The nanobody reviewed here covered a mixed surface on a Gfo/Idh/MocA family oxidoreductase from Cyanophyceae, where nonpolar strand residues lay among charged loops and helix ends. All structures and binding changes described were computed by a model, not measured.

Target sequence: MSVGYSTAITGRNQLDPIPVGVIGVGNMGQHHTRVLSMLKDVELVGVADVNVERGLDTASKYRVRFFEDYRDLLPLVDAVCIAVPTRLHYPVGMACLQAGVHVLIEKPIAASISEAELLVNAAADYQRILQVGHIERFN

Starting nanobody: QVQLVESGGGLVQAGGSLRLSCAASGILSLFGIVAWYRQDPGKQRALVARIRRNGRTDYDDSVKGRFTISRDNAKNTVHLQMNSLKPEDTAVYYCNAEDRILRREYWGQGTQVTVSS

The predicted pose of the binder on its target:
């Protein structure tokens, strides 16, 4: 028979969706959760909220995991949407960037100009995206 | 920016073992997927093993049970333990890191593994 070469399949992971999470599932966080759950190139891994009842309700609705402590979600995802109250944007955003996670954050970026500058500098230092109010990176 | 440097290749007898290492100049834990590929002369690079941020691994069927991928985020390295080596494992092995959100890949220079019969 022939000297045949099998077609080499690269095994490149084009079919695996990008794992993402949502931190804070108030009104805007639930909107982000709904949008992300509908994107075919995205795997919504879980939602995080300190409000256990709200977090569990949202996680059950979308059949994803609930995390009371968002730090437990960070190792499982490549990106997060941050929709916590503005006063928490800096500490939560910083923790996410330091964990090597890309960040979409609700405007305003932070409660003060100095906190916003620190977040922007951290995103650059960690080579991570910090994007305000738009999820186009997932589309 | 990010440089990947492989080491640990060489000549080994069939049935032997080698441990490949990939050192990153940046923070390796930032990448969602880190992998080893290998390339035979005249062929495309083929996935050997990959490890995700969450520790989940995948292996090509031809190496499953013989090769083990691991990552050490503290030392910024990824390893491929290759046991029970066969002449068919002879190839250039490449470390690869992928950021699917930035749509960027980084490749090492490759390290030659030669398995003699």
């Amino acid at each position: 028979m022939s000297v045949g070469y099998s077609t080499a399949i690269t095994g490149r992971n084009q079919l695996d969706p990008i794992p993402v999470g949502v931190i804070g599932v108030g009104n805007m966080g639930q909107h982000h959760t709904r949008v992300l759950s509908m994107l075919k190139d995205v795997e919504l891994v879980g939602v995080a909220d300190v409000n256990v009842e709200r977090g569990l309700d949202t996680a059950s609705k979308y059949r994803v995991r609930f995390f009371e402590d968002y730090r437990d979600l960070l190792p499982l995802v490549d990106a997060v949407c941050i929709a916590v109250p503005t006063r928490l944007h800096y500490p939560v955003g910083m923790a996410c960037l330091q964990a090597g996670v890309h960040v979409l954050i609700e405007k305003p970026i932070a409660a003060s100009i100095s906190e916003a500058e620190l977040l922007v500098n951290a995103a650059a230092d960690y080579q991570r995206i910090l994007q305000v109010g738009h999820i186009e990176r997932f589309n | 920016q990010v440089q990947l440097v492989e080491s640990g290749g060489g000549l080994v007898q069939a049935g032997g073992s080698l441990r490949l290492s990939c050192a990153a100049s940046g923070i390796l834990s930032l990448f969602g997927i880190v992998a080893w590929y290998r390339q035979d002369p005249g062929k495309q690079r083929a996935l050997v093993a990959r490890i995700r941020r969450n520790g989940r691994t995948d292996y090509d069927d031809s190496v499953k049970g013989r090769f083990t991928i691991s990552r050490d985020n503290a030392k910024n390295t990824v390893h491929l333990q290759m046991n029970s080596l066969k002449p068919e494992d002879t190839a250039v092995y490449y470390c690869n890191a992928e950021d699917r959100i930035l749509r960027r890949e980084y490749w090492g220079q490759g390290t030659q593994v030669t398995v003699s019969s």

Numbering is sequential along each chain and follows no antibody scheme. At the start, the binder's CDR1 loop lay against target Tyr126 and Arg128, CDR2 paired with target Asp16 and Asp78, and CDR3 covered target Ile18, His102 and Ile129. Each variant was made from, and compared with, the best design so far, called the baseline.

## Variant 1

I33F+D99E scored far below the starting design and was dropped. In CDR1, Ile33 had only grazed target Asn13, whereas CDR3's Asp99 had hydrogen-bonded to target His102 and formed a salt bridge with target Arg128. Glutamate's extra length may have spoiled that geometry, but the variant had no reliable pose to confirm it.

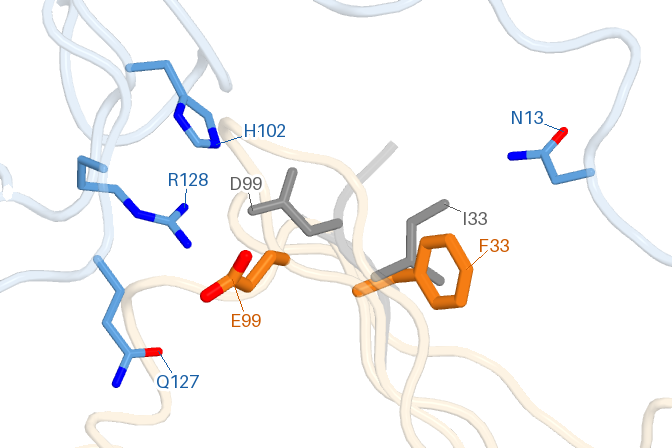
I33F+D99E laid onto the earlier pose near target Asn13, His102 and Arg128, with old side chains gray, new ones orange and target residues blue. Dashes in these pictures mark polar contacts in a single prediction; some don't hold up in repeat predictions, and the text doesn't count them.

## Variant 2

L30N+R50K was predicted to stabilize the complex and became the baseline. In CDR1, Leu30 had rested against target Gly100 and Arg128, with a backbone hydrogen bond to the latter. Asn30 kept the arginine contacts and added hydrogen bonds to target Arg128 and the Tyr126 backbone, a plausible source of the gain. In CDR2, Lys50 retained the salt bridge to target Asp16 but gave up packing against target Asn13.

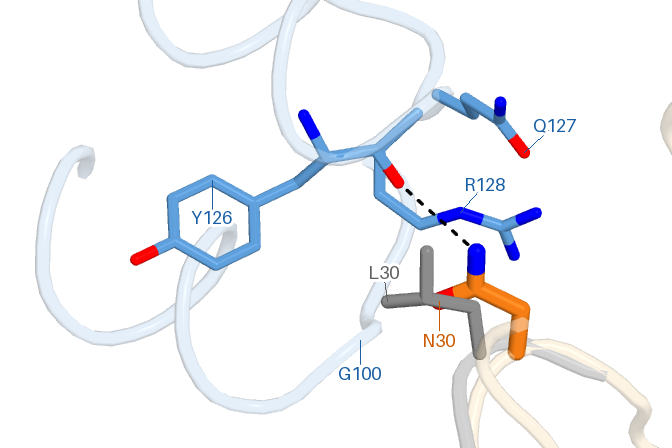
L30N beside target Gly100, Tyr126 and Arg128.

## Variant 3

N30Y+R100V was predicted to be harmful and was not kept. Binder Tyr30 traded asparagine's added hydrogen bonds for one to the backbone of target Gln98, and lay against target Ala99, Gly100 and Tyr126. CDR3's Arg100 had touched target Gln14, Asp16 and Ile18, while the shorter valine found no lasting partner. Either loss could explain the decline.

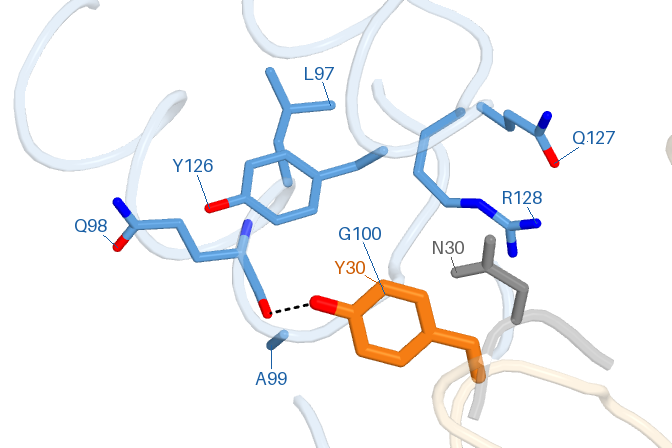
N30Y near target Gln98, Ala99, Tyr126 and Arg128.

## Variant 4

D99P+R100S, both in CDR3, scored far below the baseline, and the binder could not be placed reliably. Proline removed the carboxylate that had held target His102 and Arg128 and may have constrained the loop, while serine lacked arginine's reach.

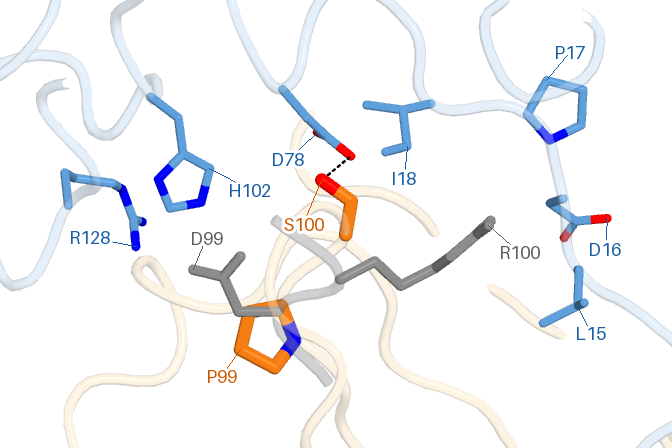
D99P+R100S with target Asp16, Ile18, His102 and Arg128.

## Variant 5

N30G+G32K+R53Y+D99F was predicted to destabilize the complex severely. CDR2's Arg53 had paired with target Asp78 and hydrogen-bonded to the target backbone at Val77, Ala99 and Gly100. Aromatic rings at binder positions 53 and 99 could replace neither salt bridge, but with two CDR1 mutations alongside and no trustworthy pose, the cause stayed open.

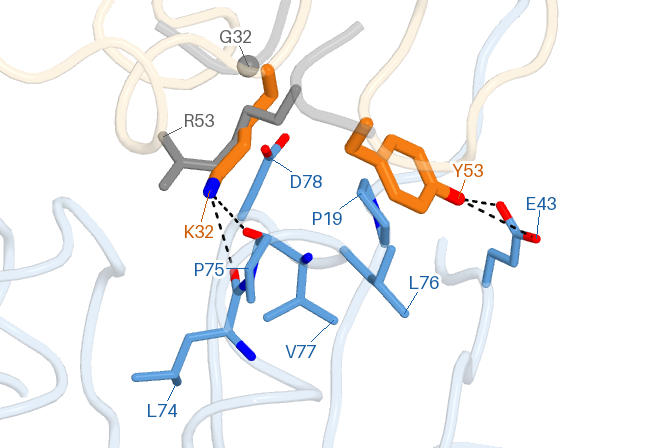
G32K+R53Y near target Leu76, Val77 and Asp78.

## Variant 6

K50N+R100K+I101T+E105Q was predicted to be very harmful and gave no dependable pose. It neutralized binder Lys50 and Glu105, the salt-bridge partners of target Asp16 and Arg12. It also put a hydroxyl where CDR3's Ile101 had nestled among target Ile18, Asp78, His102 and Phe138, probably a poor exchange on a largely nonpolar patch.

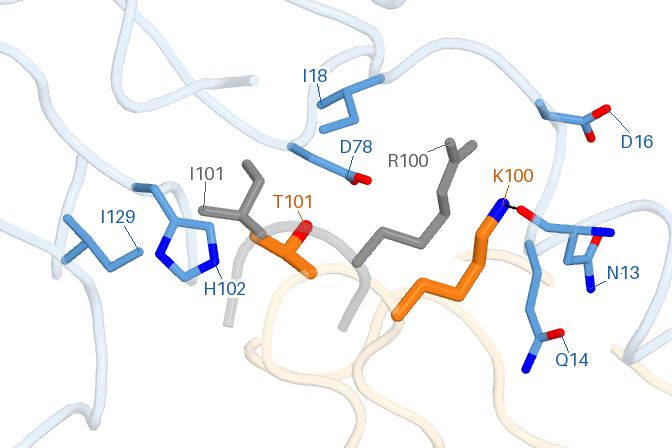
R100K+I101T among target Asp16, Ile18, Asp78 and His102.

## Variant 7

With R53Y+L102H, the design scored far below the baseline and its placement became uncertain. Tyrosine could not offer the several hydrogen-bond donors of binder Arg53, and histidine brought polarity where CDR3's Leu102 had leaned on target His102 and Ile129. Either change may have been enough.

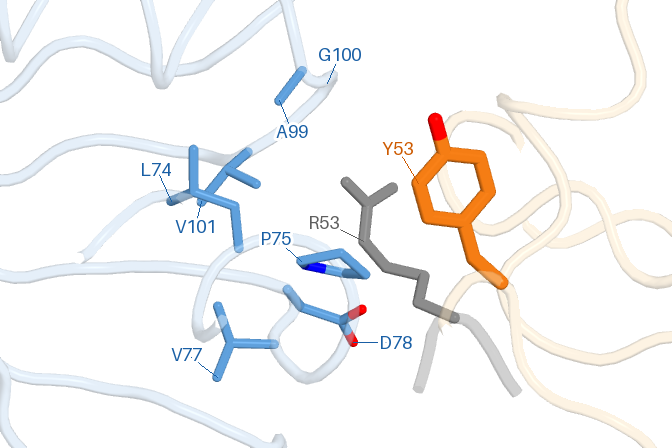
R53Y beside target Val77, Asp78, Ala99 and Gly100.

## Variant 8

I33S+I101K was predicted to destabilize the complex greatly, leaving no credible pose. Binder Ile33 had only brushed target Asp16, so the likelier cost was placing lysine's charge against target Ile18 and Phe138, though the mutations were not tested apart.

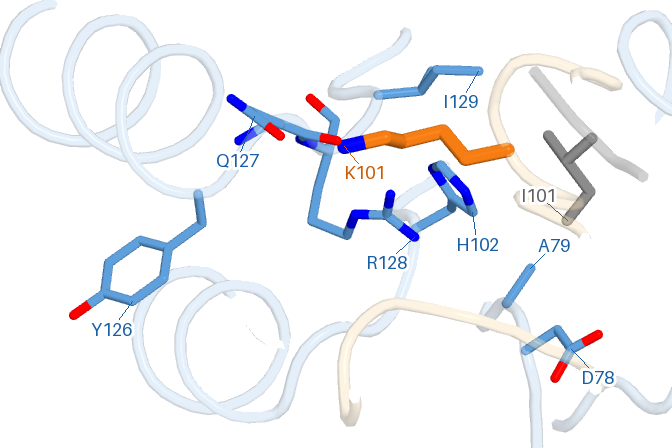
I101K laid onto the earlier pose near target Asp78, His102 and Ile129.

## Variant 9

G32F+E98Q scored far below the baseline. CDR1's Gly32 had sat at the edge of target Asp78, perhaps with no room for a ring, and CDR3's Glu98 had hydrogen-bonded to target Gln14. Glutamine can make such a bond too, which pointed toward crowding, but no reliable structure emerged.

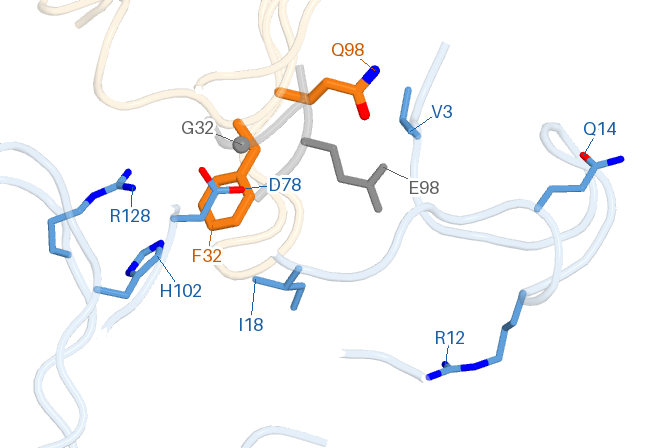
G32F+E98Q with target Arg12, Gln14 and Asp78.

## Variant 10

S29G+K50N+R100V+R103Y was predicted to be strongly harmful, and the pose was unresolved. Binder Ser29 and Arg103 had made little or no contact. Binder Lys50 and Arg100 had both engaged target Asp16, so replacing them together may have released that loop.

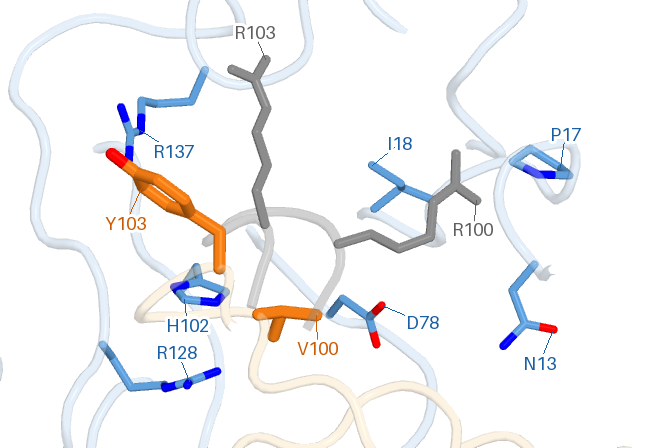
R100V+R103Y laid onto the earlier pose near target Ile18, Asp78 and His102.

## Variant 11

N54S+E98R+R100T+I101V scored above the baseline and replaced it. In a shifted pose, CDR2's Ser54 stayed against target Leu76 and gained a backbone-to-backbone hydrogen bond with target Pro75. In CDR3, Arg98 kept the bond to target Gln14 and added a salt bridge to target Asp16, while Thr100 exchanged arginine's contacts for a hydrogen bond to target Asp78. The smaller Val101 still met target Ile18 and His102.

Elsewhere, binder Ile33 settled against target Asp16, binder Asp58 moved away from that like charge, and binder Arg53 lost its bond to target Gly100. Better charge matching around target Asp16 plausibly helped, although no single mutation could be credited.

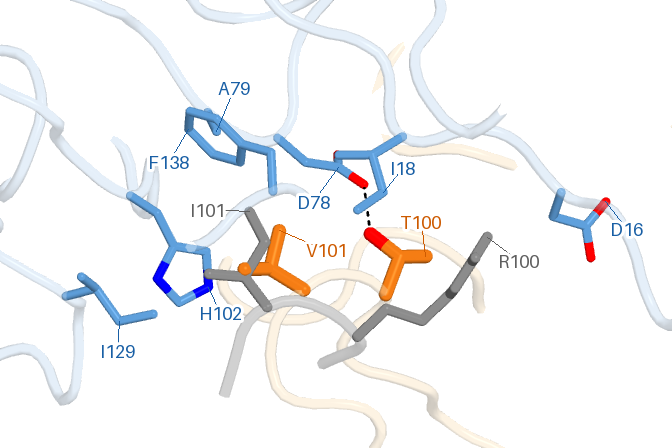
R100T+I101V among target Asp16, Ile18, Asp78 and His102.

## Variant 12

N30I+V101I was predicted to destabilize the complex sharply and was set aside. Binder Ile30 still lay against target Arg128 but lost asparagine's extra hydrogen bonds. Binder Ile101 reached target Asp78 again, the pose moved, and binder Ser54 lost its bond to target Pro75. The missing polar contacts may have outweighed the added packing.

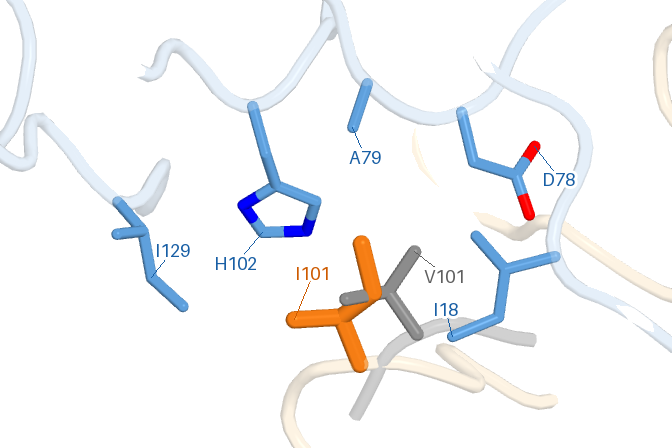
V101I beside target Ile18, Asp78 and His102.

## Variant 13

R98E+V101I, restoring two original residues, scored far below the baseline. As the pose shifted, binder Glu98 left target Gln14 and Asp16 and, along with binder Glu105, paired with target Arg12. Binder Ile101 added contact with target Asp78 and Ala79, while binder Ile33 came off target Asp16. The new salt bridges apparently did not compensate, and isoleucine may have suited this baseline less than the earlier ones.

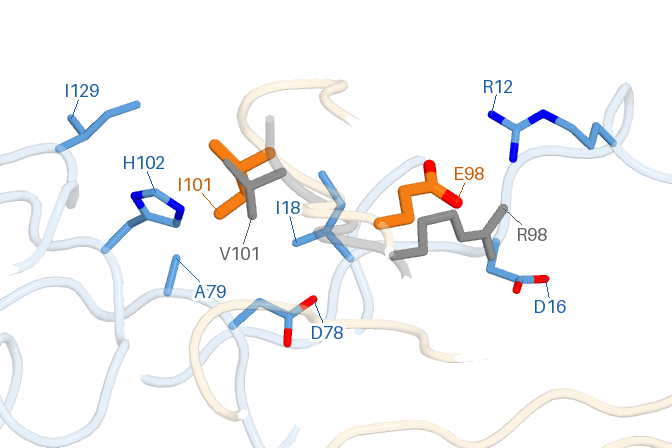
R98E+V101I with target Arg12, Asp16, Ile18 and Asp78.

## Variant 14

G32I+R98G+L102N+Y106F was predicted to be highly harmful and yielded no convincing pose. Binder Gly32 and Tyr106 had been marginal contacts. The clearer losses were binder Arg98's charge beside target Asp16 and binder Leu102's nonpolar surface against target Ile129, although bulk at binder position 32 may also have mattered.

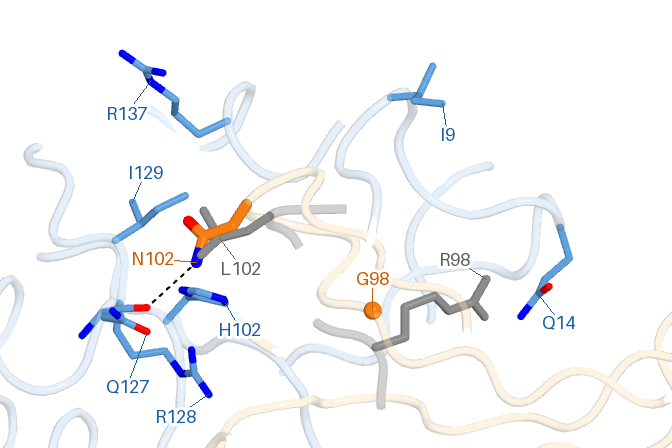
R98G+L102N near target Gln14, His102 and Ile129.

## Variant 15

I33V+E105I scored far below the baseline, with no secure placement. CDR1's Ile33 had rested on target Asp16, and CDR3's Glu105 on target Ile9. Both replacements could in principle pack too, so these contacts did not explain so large a drop.

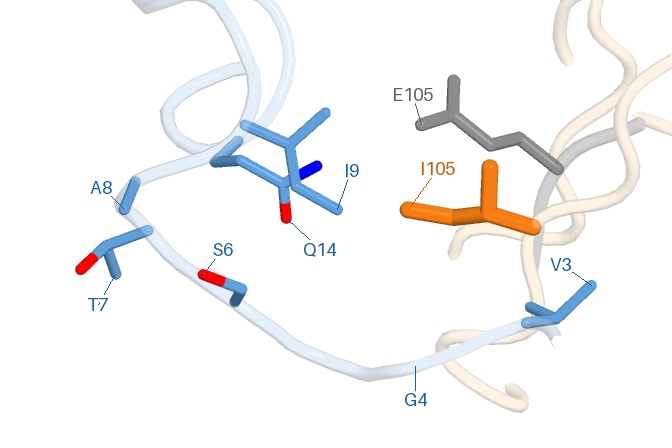
E105I near target Ala8, Ile9 and Gln14.

## Variant 16

V101S+R104L was predicted to destabilize the complex heavily, and no dependable pose was found. CDR3's Arg104 had no consistent partner, so suspicion fell on serine, probably too small and polar to replace valine against target Ile18 and His102.

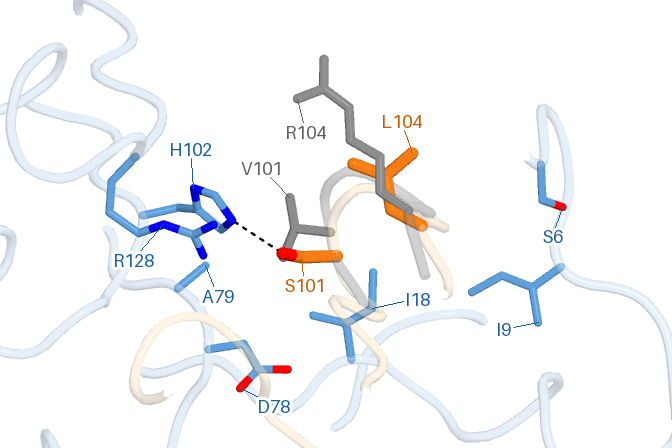
V101S+R104L with target Ile9, Ile18 and His102.

## Variant 17

N30R+R104T was predicted to be helpful and was carried forward. Binder Arg30 kept the packing and backbone hydrogen bond with target Arg128, but lost asparagine's other bonds and brought two positive charges close. Binder Thr104, like the arginine before it, made no lasting contact. The contacts therefore did not account for the gain.

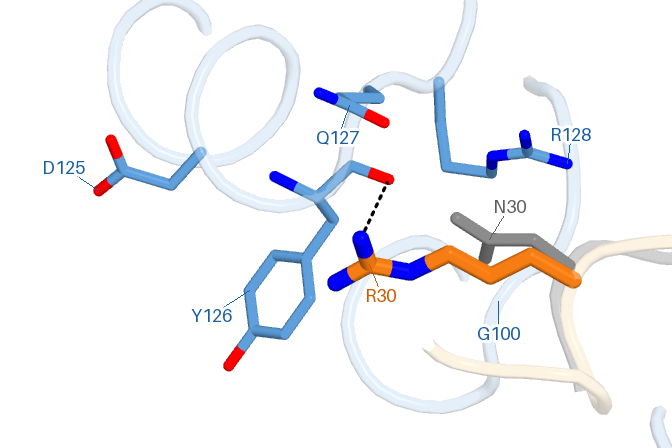
N30R beside target Asp125, Tyr126 and Arg128.

## What the predictions favored

Variant 17 was the best design overall and scored far above the start, carrying L30R+R50K+N54S+E98R+R100T+I101V+R104T.

Final nanobody: QVQLVESGGGLVQAGGSLRLSCAASGILSRFGIVAWYRQDPGKQRALVAKIRRSGRTDYDDSVKGRFTISRDNAKNTVHLQMNSLKPEDTAVYYCNARDTVLRTEYWGQGTQVTVSS

Its confidently modelled interface extended into the framework, where binder Tyr37 and Trp107 lay against target Ile9, and binder Gln44, Arg45 and Leu47 hydrogen-bonded to target Thr10.

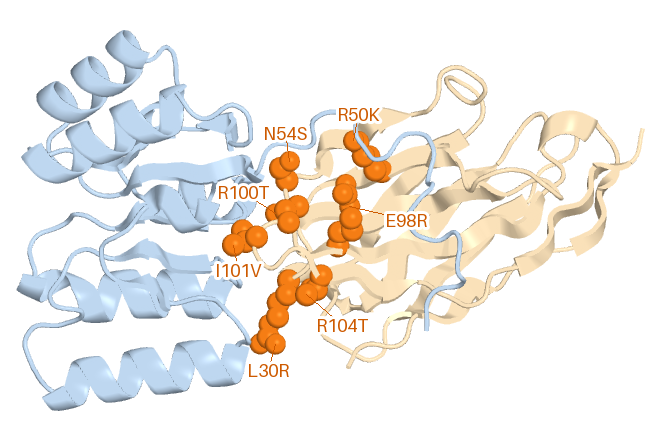
The final complex, with the target pale blue, the binder pale orange and side chains that differ from the start as orange spheres.

Every variant combined mutations, so preferences at single positions remain inferences. The predictions favored an aliphatic center, with binder Val101 and Leu102 covering target Ile18, His102, Ile129 and Phe138. Around it they favored complementary charges: binder Lys50 and Arg98 at target Asp16, binder Asp99 at target Arg128, and binder Glu105 at target Arg12. Hydrogen bonds completed the site, from binder Arg53 to the target backbone and from binder Thr100 to target Asp78. At binder position 30, the improved designs carried a polar residue, asparagine or arginine, against target Arg128.

On the binder, the predictions favored avoiding polar or charged residues at positions 101 and 102, bulk at Gly32, loss of positive charge facing target Asp16, and replacement of Ile33, Arg53, Asp99 or Glu105. Once Thr100 and Ser54 were in place, they also favored keeping Val101 over returning to isoleucine.